# Fitting a minibinder to adenosylmethionine decarboxylase

A phenylalanine sits on a loop beside a stretch of beta strands, offering its aromatic ring to an approaching protein. The strands mix hydrophobic side chains with histidines, and nearby loops carry glutamates. This is our site on adenosylmethionine decarboxylase from an unclassified Mesorhizobium.

The target sequence is: MDARVTDQPQAVQAQPFAPGLHLLVDFWECRGLRDAEGIERTLREAAAACGATVLGVILHNFGEGAGITGVALLAESHISIHTWPETGYAALDLFMCGRCDPRGALPVLEAWFSPGRTRITEHRRG

The starting binder, 92 residues long, is: SEAARAELRRRVAGLEDSADFFENMAEMIEERGLSEEDEEELEEFEEEIEELREMIEEARENEDDEALREIKDRLRAVLMDFMEWLIRILNQ

In silico complex, binder last:
Amino acid sequence: MDARVTDQPQAVQAQPFAPGLHLLVDFWECRGLRDAEGIERTLREAAAACGATVLGVILHNFGEGAGITGVALLAESHISIHTWPETGYAALDLFMCGRCDPRGALPVLEAWFSPGRTRITEHRRG
Amino acid sequence: SEAARAELRRRVAGLEDSADFFENMAEMIEERGLSEEDEEELEEFEEEIEELREMIEEARENEDDEALREIKDRLRAVLMDFMEWLIRILNQ
């Protein structure tokens, strides 16, 4: 059976898009967790490193050193972040569809946050 | 003391800033156009934020620092849930 497999009618439909990749990123012993402007710049650079188009970045600073929560809105993709400066912890969630690989963001994120310990969990959709 | 009252006002203003952030975001996402179901979910967030604004005003009037701390925790939780909801909407 080295021929093409087209001899049976099937409900086989080529998917018009590649599956997505979801990264759950845990950073410990970080720097820059209170700096909203630095975080925004870093999220934009991280998205660009993956070839993703940034539609906008929404961040909220809870004040009094309580951290930042936010999302980078990308075309058919996103990056979310929550920081806990009091413990040096950042949680990021990166999801990118087909044409983009969110792992390309990791060097950019690591350069800004300078984590002492990391954990990356990958989950493929599709 | 005057210092304590000034600190209370700063804390109240910070909580109100968080509620304002939600309202600005809700307005922006509504302009995008939402399904009926998504609009109902957004209304639930709006109701919770409105309740928190009432609680903020009551805590301000009573100079109740413990209530303000509880409101801050709850407001942070609501905003984190809202950001997760927003991500789900954007993935549609």

The binder meets the site with helices 1 and 3. All structures here are computed, so read every effect on binding as a prediction, not a measurement. Each variant makes one swap in the running best, which at first is the starting binder.

## 1. Leucine 79 to isoleucine

How would swapping leucine 79 to isoleucine change engagement with the target? It is predicted to weaken it. Leu79, on helix 3, rests against that loop ring, the target's Phe62, and with isoleucine the binder cannot be placed reliably. Branching nearer the backbone may fit poorly in these surroundings, so leucine stays.

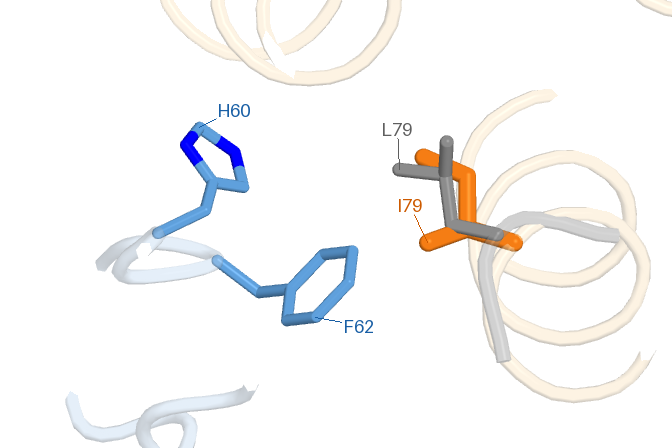
Leucine 79 to isoleucine, with the old side chain gray, the new one orange, and the target's His60 and Phe62 blue. In every panel, a dashed line is a polar contact in that particular model; some don't hold up in repeat predictions, and the text doesn't count them.

## 2. Methionine 25 to glutamine

Is methionine 25 to glutamine a gain, a loss or neutral? A large predicted gain. Met25, on helix 1, lies against the target's Ile58, which glutamine only grazes. Meanwhile the binder's Met83 picks up the target's Ile58 and Thr69, so perhaps the polar glutamine leaves it room to settle. This becomes the running best.

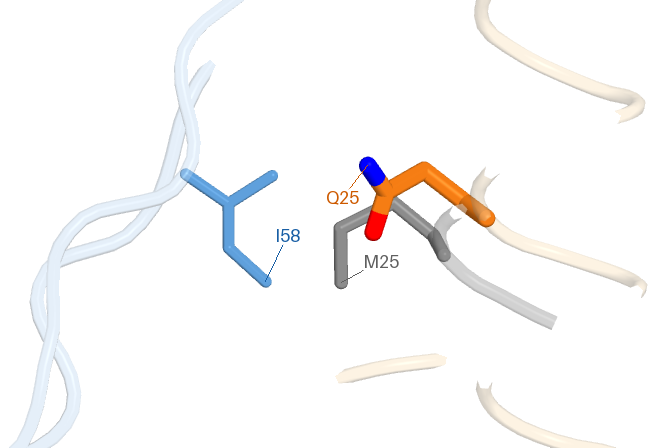
Methionine 25 to glutamine, beside the target's Ile58.

## 3. Methionine 83 to leucine

Does methionine 83 to leucine make a stronger binder? No, it is modeled as weaker. From helix 3, Met83 spans the target's strand residues Ile58, Thr69, Gly70 and Val71. Leucine keeps only Thr69 and Gly70. Glycine leaves an opening on a strand, and a long, flexible side chain probably covers it and its neighbors better.

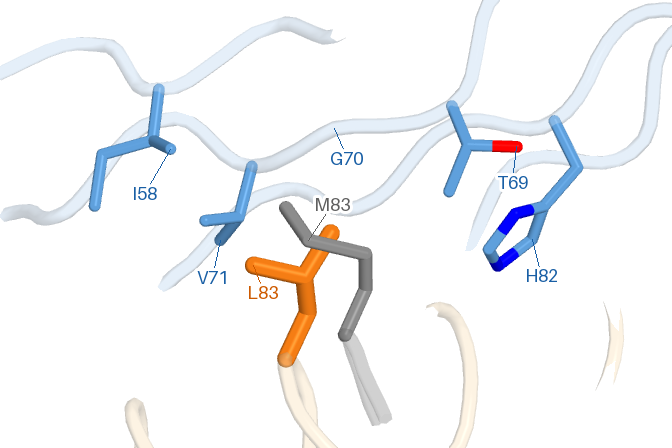
Methionine 83 to leucine, with the target's Ile58, Thr69, Gly70 and Val71.

## 4. Glutamate 84 to methionine

What impact does glutamate 84 to methionine have on binding? A strongly negative one, by prediction. Glu84, on helix 3, presses against the target's His82 and hydrogen-bonds to it, although the target's Asp93 puts a like charge nearby. Methionine removes that repulsion but loses His82, and the binder's Asn91 loses its bond to the target's His78. Those bonds seem to outweigh the repulsion.

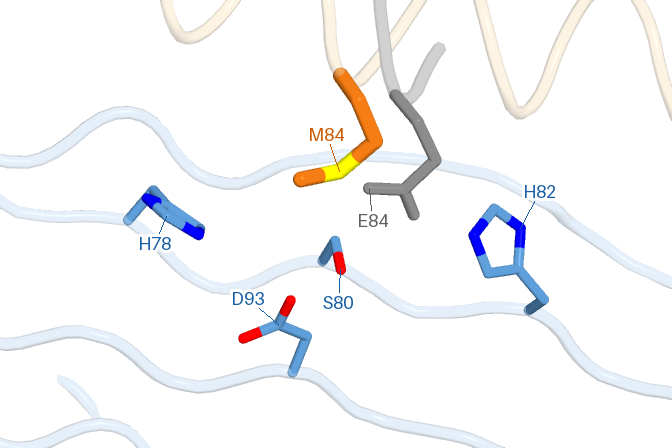
Glutamate 84 to methionine, among the target's His78, Ser80, His82 and Asp93.

## 5. Arginine 76 to leucine

Is arginine 76 to leucine likely to make the binder stickier? No, it is expected to be far less sticky. Arg76, on helix 3, leans on the target's Phe62, hydrogen-bonds to its Ala66 backbone and forms a salt bridge with its Glu86. Leucine can make neither polar link, which may be why no dependable complex emerges.

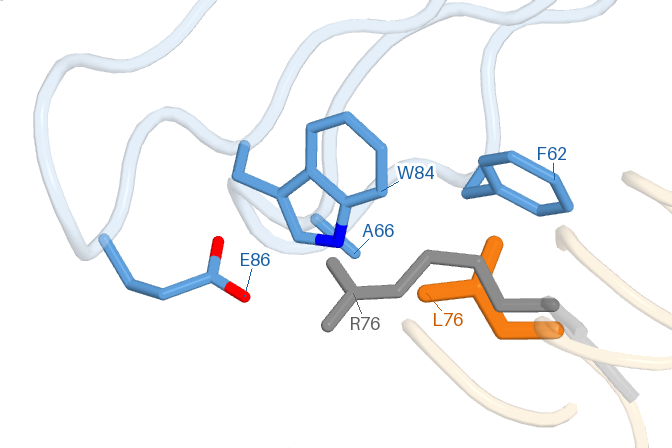
Arginine 76 to leucine, laid onto the earlier design's pose, with the target's Phe62, Ala66 and Glu86.

## 6. Asparagine 91 to histidine

Is asparagine 91 to histidine worth making? Not for binding, where little change is expected. At the end of helix 3, Asn91 hydrogen-bonds to the target's His78. Histidine instead meets the target's Glu76 and Ser77, bonding to the Ser77 backbone. It looks like an even trade, and asparagine stays.

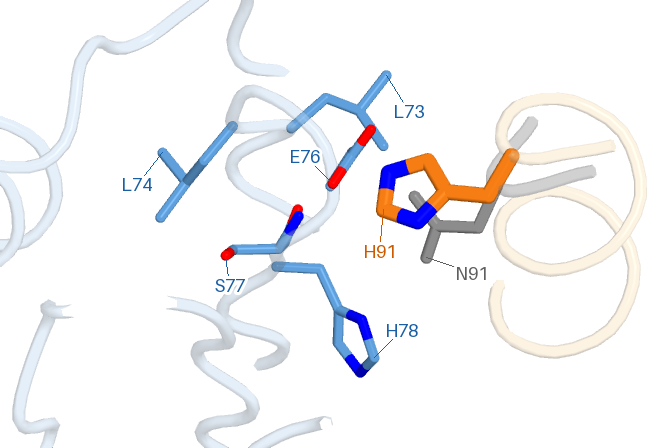
Asparagine 91 to histidine, near the target's Glu76, Ser77 and His78.

## 7. Serine 18 to leucine

What does serine 18 to leucine do to engagement? It sharply weakens predicted engagement. Ser18, on helix 1, tucks against the target's His60 and hydrogen-bonds to it. With leucine, the binder's position becomes uncertain, plausibly because the hydroxyl is gone and the added bulk crowds a close approach.

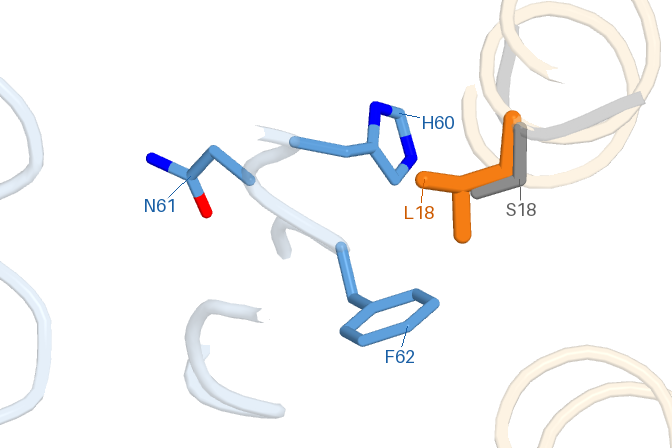
Serine 18 to leucine, laid onto the earlier design's pose, with the target's His60, Asn61 and Phe62.

## 8. Isoleucine 87 to glutamate

Would you call isoleucine 87 to glutamate a gain, a loss or neutral? A large computed loss. Ile87, on helix 3, covers the target's Val71, His78 and Ser80, while the variant finds no convincing placement. Burying a charge means stripping away its water, a cost this patch probably cannot repay.

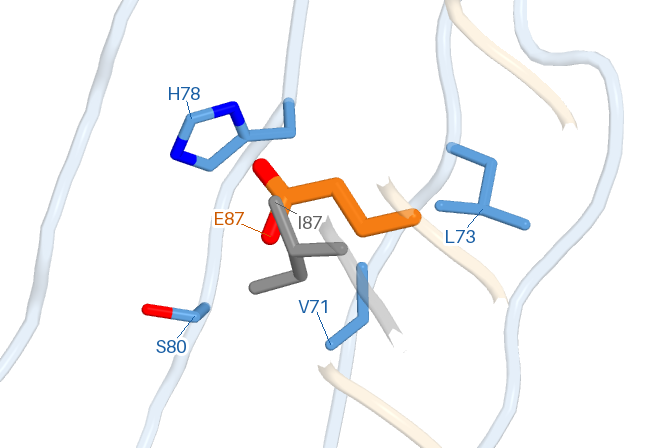
Isoleucine 87 to glutamate, with the target's Val71, His78 and Ser80.

## 9. Methionine 83 to valine

Is the methionine 83 to valine variant a stronger binder? No, the prediction is weaker binding. Valine holds the target's Gly70 and Val71 but loses Ile58 and Thr69, again suggesting that reach matters. New contacts form elsewhere, but the binder's Glu84 and Asn91 lose their hydrogen bonds to the target's His82 and His78.

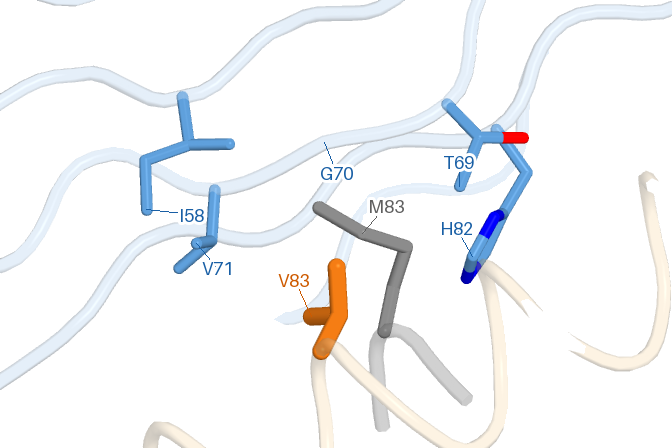
Methionine 83 to valine, with the target's Ile58, Thr69, Gly70 and Val71.

## 10. Arginine 11 to isoleucine

How would you describe the impact of arginine 11 to isoleucine? Negligible, as modeled. In the running best, Arg11 on helix 1 only brushes the target's Glu64, so there may be little to lose. Isoleucine makes no lasting target contact, while the binder's Glu84 gains a hydrogen bond to the target's Ser80. Arginine stays.

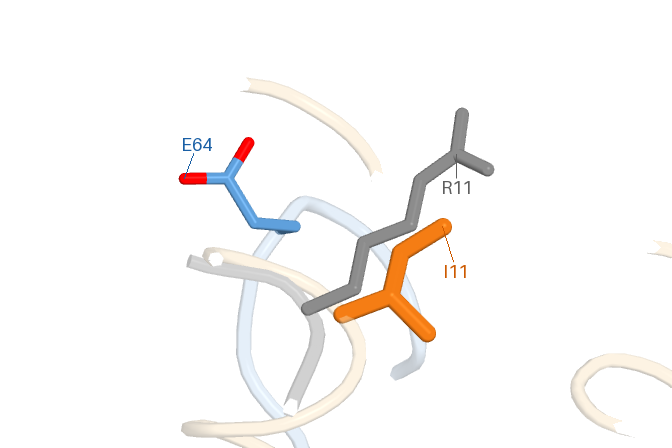
Arginine 11 to isoleucine, near the target's Glu64.

## 11. Isoleucine 87 to valine

Will isoleucine 87 to valine make the binder stickier? Yes, it is predicted to. Valine, one carbon smaller, keeps the target's Val71 and His78 but releases its Ser80, which now hydrogen-bonds to the binder's Glu84. That bond also appeared in the previous variant without benefit, so an easier fit for valine may matter too. This is the new running best.

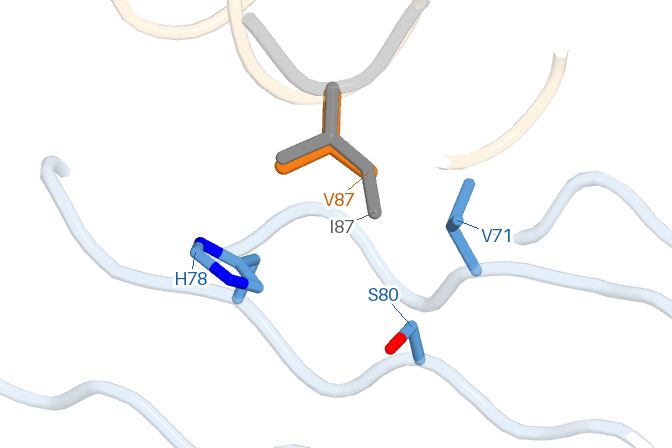
Isoleucine 87 to valine, with the target's Val71, His78 and Ser80.

## 12. Leucine 79 to isoleucine

With the binder's Gln25 and Val87 in place, is leucine 79 to isoleucine worth making? Probably, yes: a gain in binding is predicted. Isoleucine keeps leucine's contact with the target's Phe62, and the binder's Met80 now joins it on the ring. The same swap hurt the starting binder, so its value evidently depends on the surrounding sequence. The running best takes Ile79.

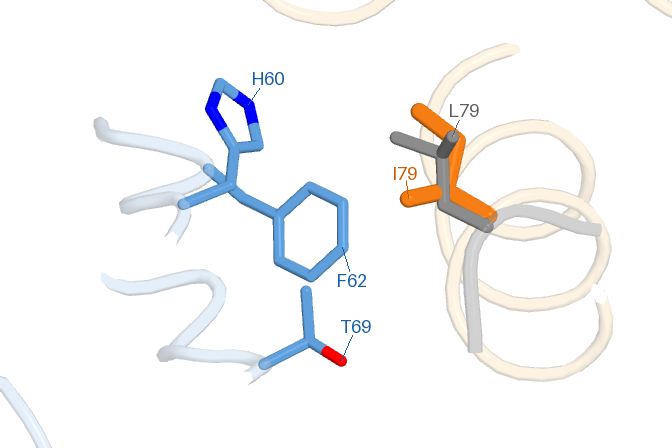
Leucine 79 to isoleucine, with the target's His60, Phe62 and Thr69.

## 13. Phenylalanine 21 to threonine

How would phenylalanine 21 to threonine alter engagement? Modeled engagement falls steeply. Phe21, on helix 1, lays its ring across the target's Ile58 and His60. Threonine is probably too small and polar to replace that broad surface, and the variant has no trustworthy bound arrangement.

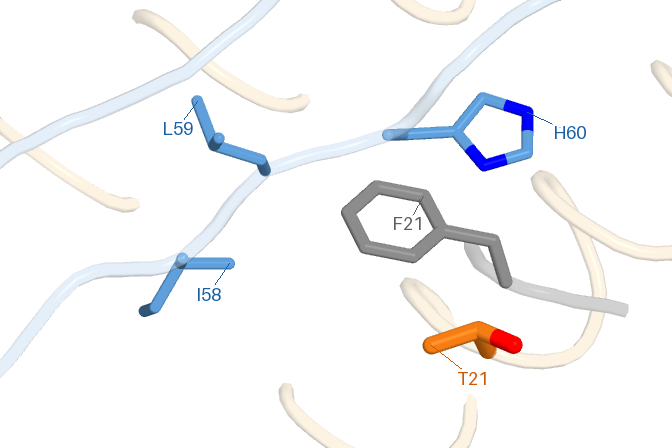
Phenylalanine 21 to threonine, laid onto the earlier design's pose, with the target's Ile58, Leu59 and His60.

## 14. Methionine 83 to leucine

In the present running best, is methionine 83 to leucine a gain, a loss or neutral? A predicted loss, as before. Leucine again gives up the target's Ile58 and Val71. The disturbance seems to spread along helix 3, where Met80, Glu84 and Asn91 lose interactions with the target's Phe62, His82 and His78, respectively.

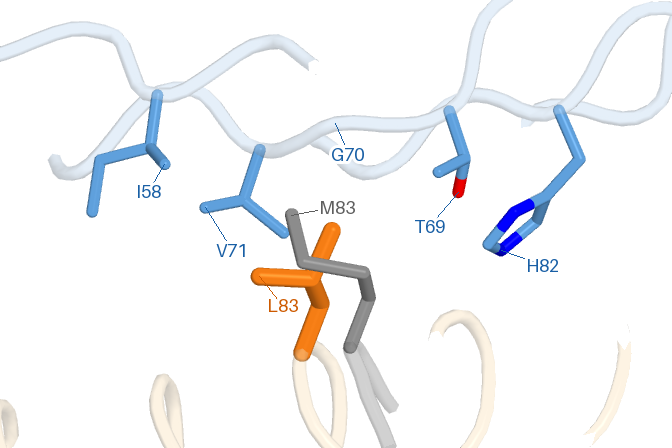
Methionine 83 to leucine, with the target's Ile58, Thr69, Gly70, Val71 and His82.

## 15. Aspartate 17 to asparagine

Does aspartate 17 to asparagine give a stronger binder? No, it is computed to be weaker. The swap removes a negative charge from helix 1 while keeping nearly the same shape. Both side chains merely skim the target's His60, so the contacts do not explain this result.

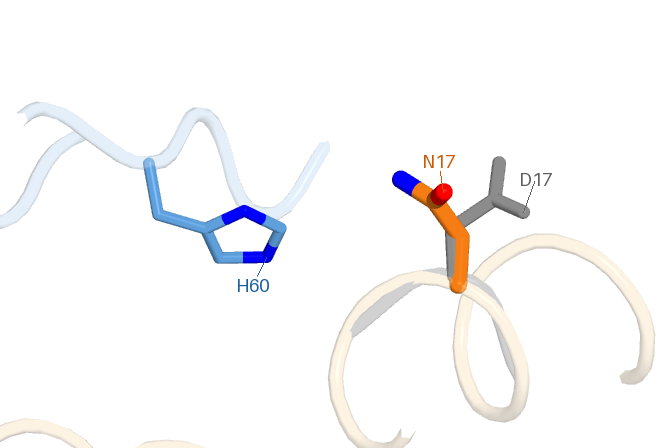
Aspartate 17 to asparagine, beside the target's His60.

## 16. Arginine 11 to glycine

What effect does arginine 11 to glycine have on binding? A strongly negative one is expected. In this running best, Arg11 lies against the target's Glu64 and shares a backbone hydrogen bond with it. The glycine variant cannot be positioned with confidence. Losing the side-chain contact may be responsible, and glycine also tends to loosen helices.

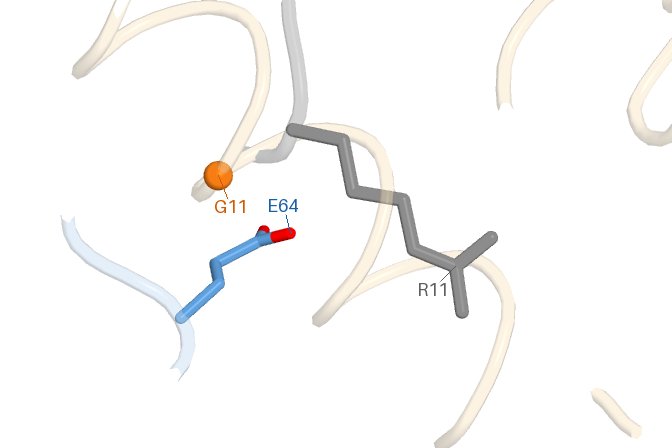
Arginine 11 to glycine, laid onto the earlier design's pose, with the target's Glu64.

## 17. Methionine 80 to lysine

Would methionine 80 to lysine make the binder stickier? No, less sticky, by prediction. Met80, on helix 3, nestles among the rings of the target's Phe62, His82 and Trp84. Lysine retains only His82, and the binder's Met83 and Glu84 also lose some packing. These rings appear to prefer an uncharged partner.

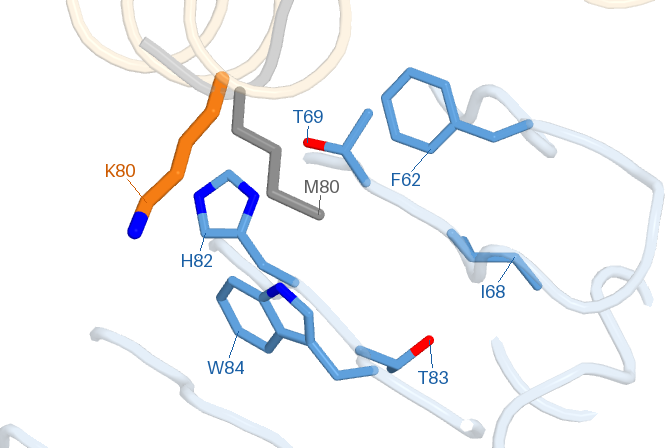
Methionine 80 to lysine, among the target's Phe62, His82 and Trp84.

## 18. Arginine 11 to glutamine

How about arginine 11 to glutamine: is it worth it? Probably not, since predicted binding drops a long way. Arginine's contact with the target's Glu64 gives way to an uncertain complex. Glutamine suits helices, so loosening alone is an unlikely explanation. Arginine may matter more now than when it only brushed Glu64 and isoleucine could replace it.

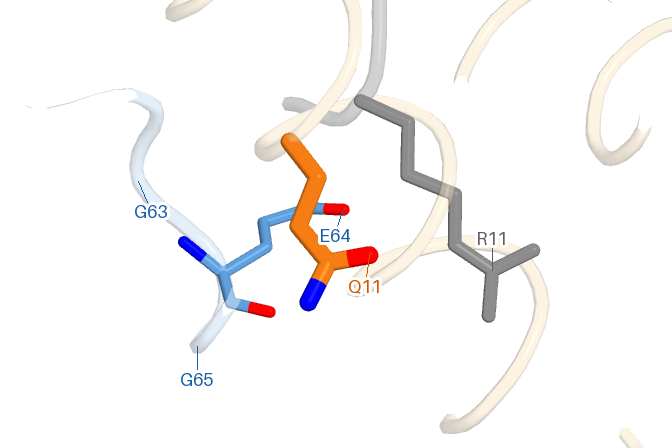
Arginine 11 to glutamine, laid onto the earlier design's pose, with the target's Gly63, Glu64 and Gly65.

## 19. Arginine 76 to phenylalanine

How would arginine 76 to phenylalanine change engagement? It is predicted to weaken it greatly. A ring could in principle pair with the target's Phe62, yet no reliable placement results. Like leucine, phenylalanine cannot reproduce arginine's links to the target's Ala66 backbone and Glu86, which suggests that hydrophobic contact is not enough here.

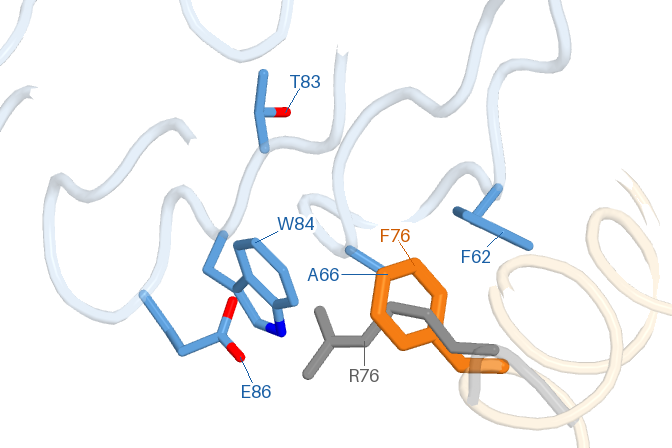
Arginine 76 to phenylalanine, laid onto the earlier design's pose, with the target's Phe62, Ala66 and Glu86.

## What this target wants

The best design overall carries methionine 25 to glutamine, isoleucine 87 to valine and leucine 79 to isoleucine. Its interface is modeled with confidence, and it is predicted to bind far better than the starting binder.

Its sequence is: SEAARAELRRRVAGLEDSADFFENQAEMIEERGLSEEDEEELEEFEEEIEELREMIEEARENEDDEALREIKDRLRAVIMDFMEWLVRILNQ

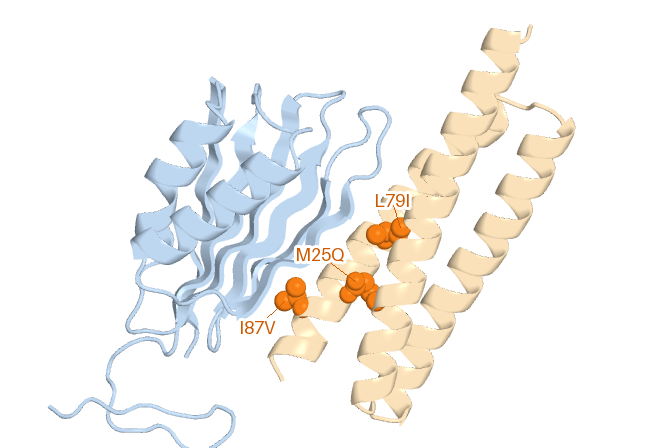
The final complex, with the target pale blue, the binder pale orange, and side chains that differ from the start as orange spheres.

On the binder's helix 3, the predictions favor a hydrophobic core: long, flexible Met83 over the target's Gly70, Met80 among its aromatic rings, and compact Val87 against its Val71 and His78. Ile79 suits the target's Phe62, though its benefit appears only in the design already carrying Gln25 and Val87. Polar links accompany this core, from Arg76 to the target's Ala66 and Glu86, and from Glu84 to its Ser80 and His82. Binder position 91 accepts asparagine or histidine.

On helix 1, they favor small Ser18 and aromatic Phe21 at the target's His60, along with glutamine at 25 and aspartate at 17. In the final design they also favor Arg11 beside the target's Glu64.

They weigh against putting glutamate at 87 or lysine at 80, shortening the side chains at 21 or 83, and trading the polar links at 18, 76 or 84 for hydrophobic bulk.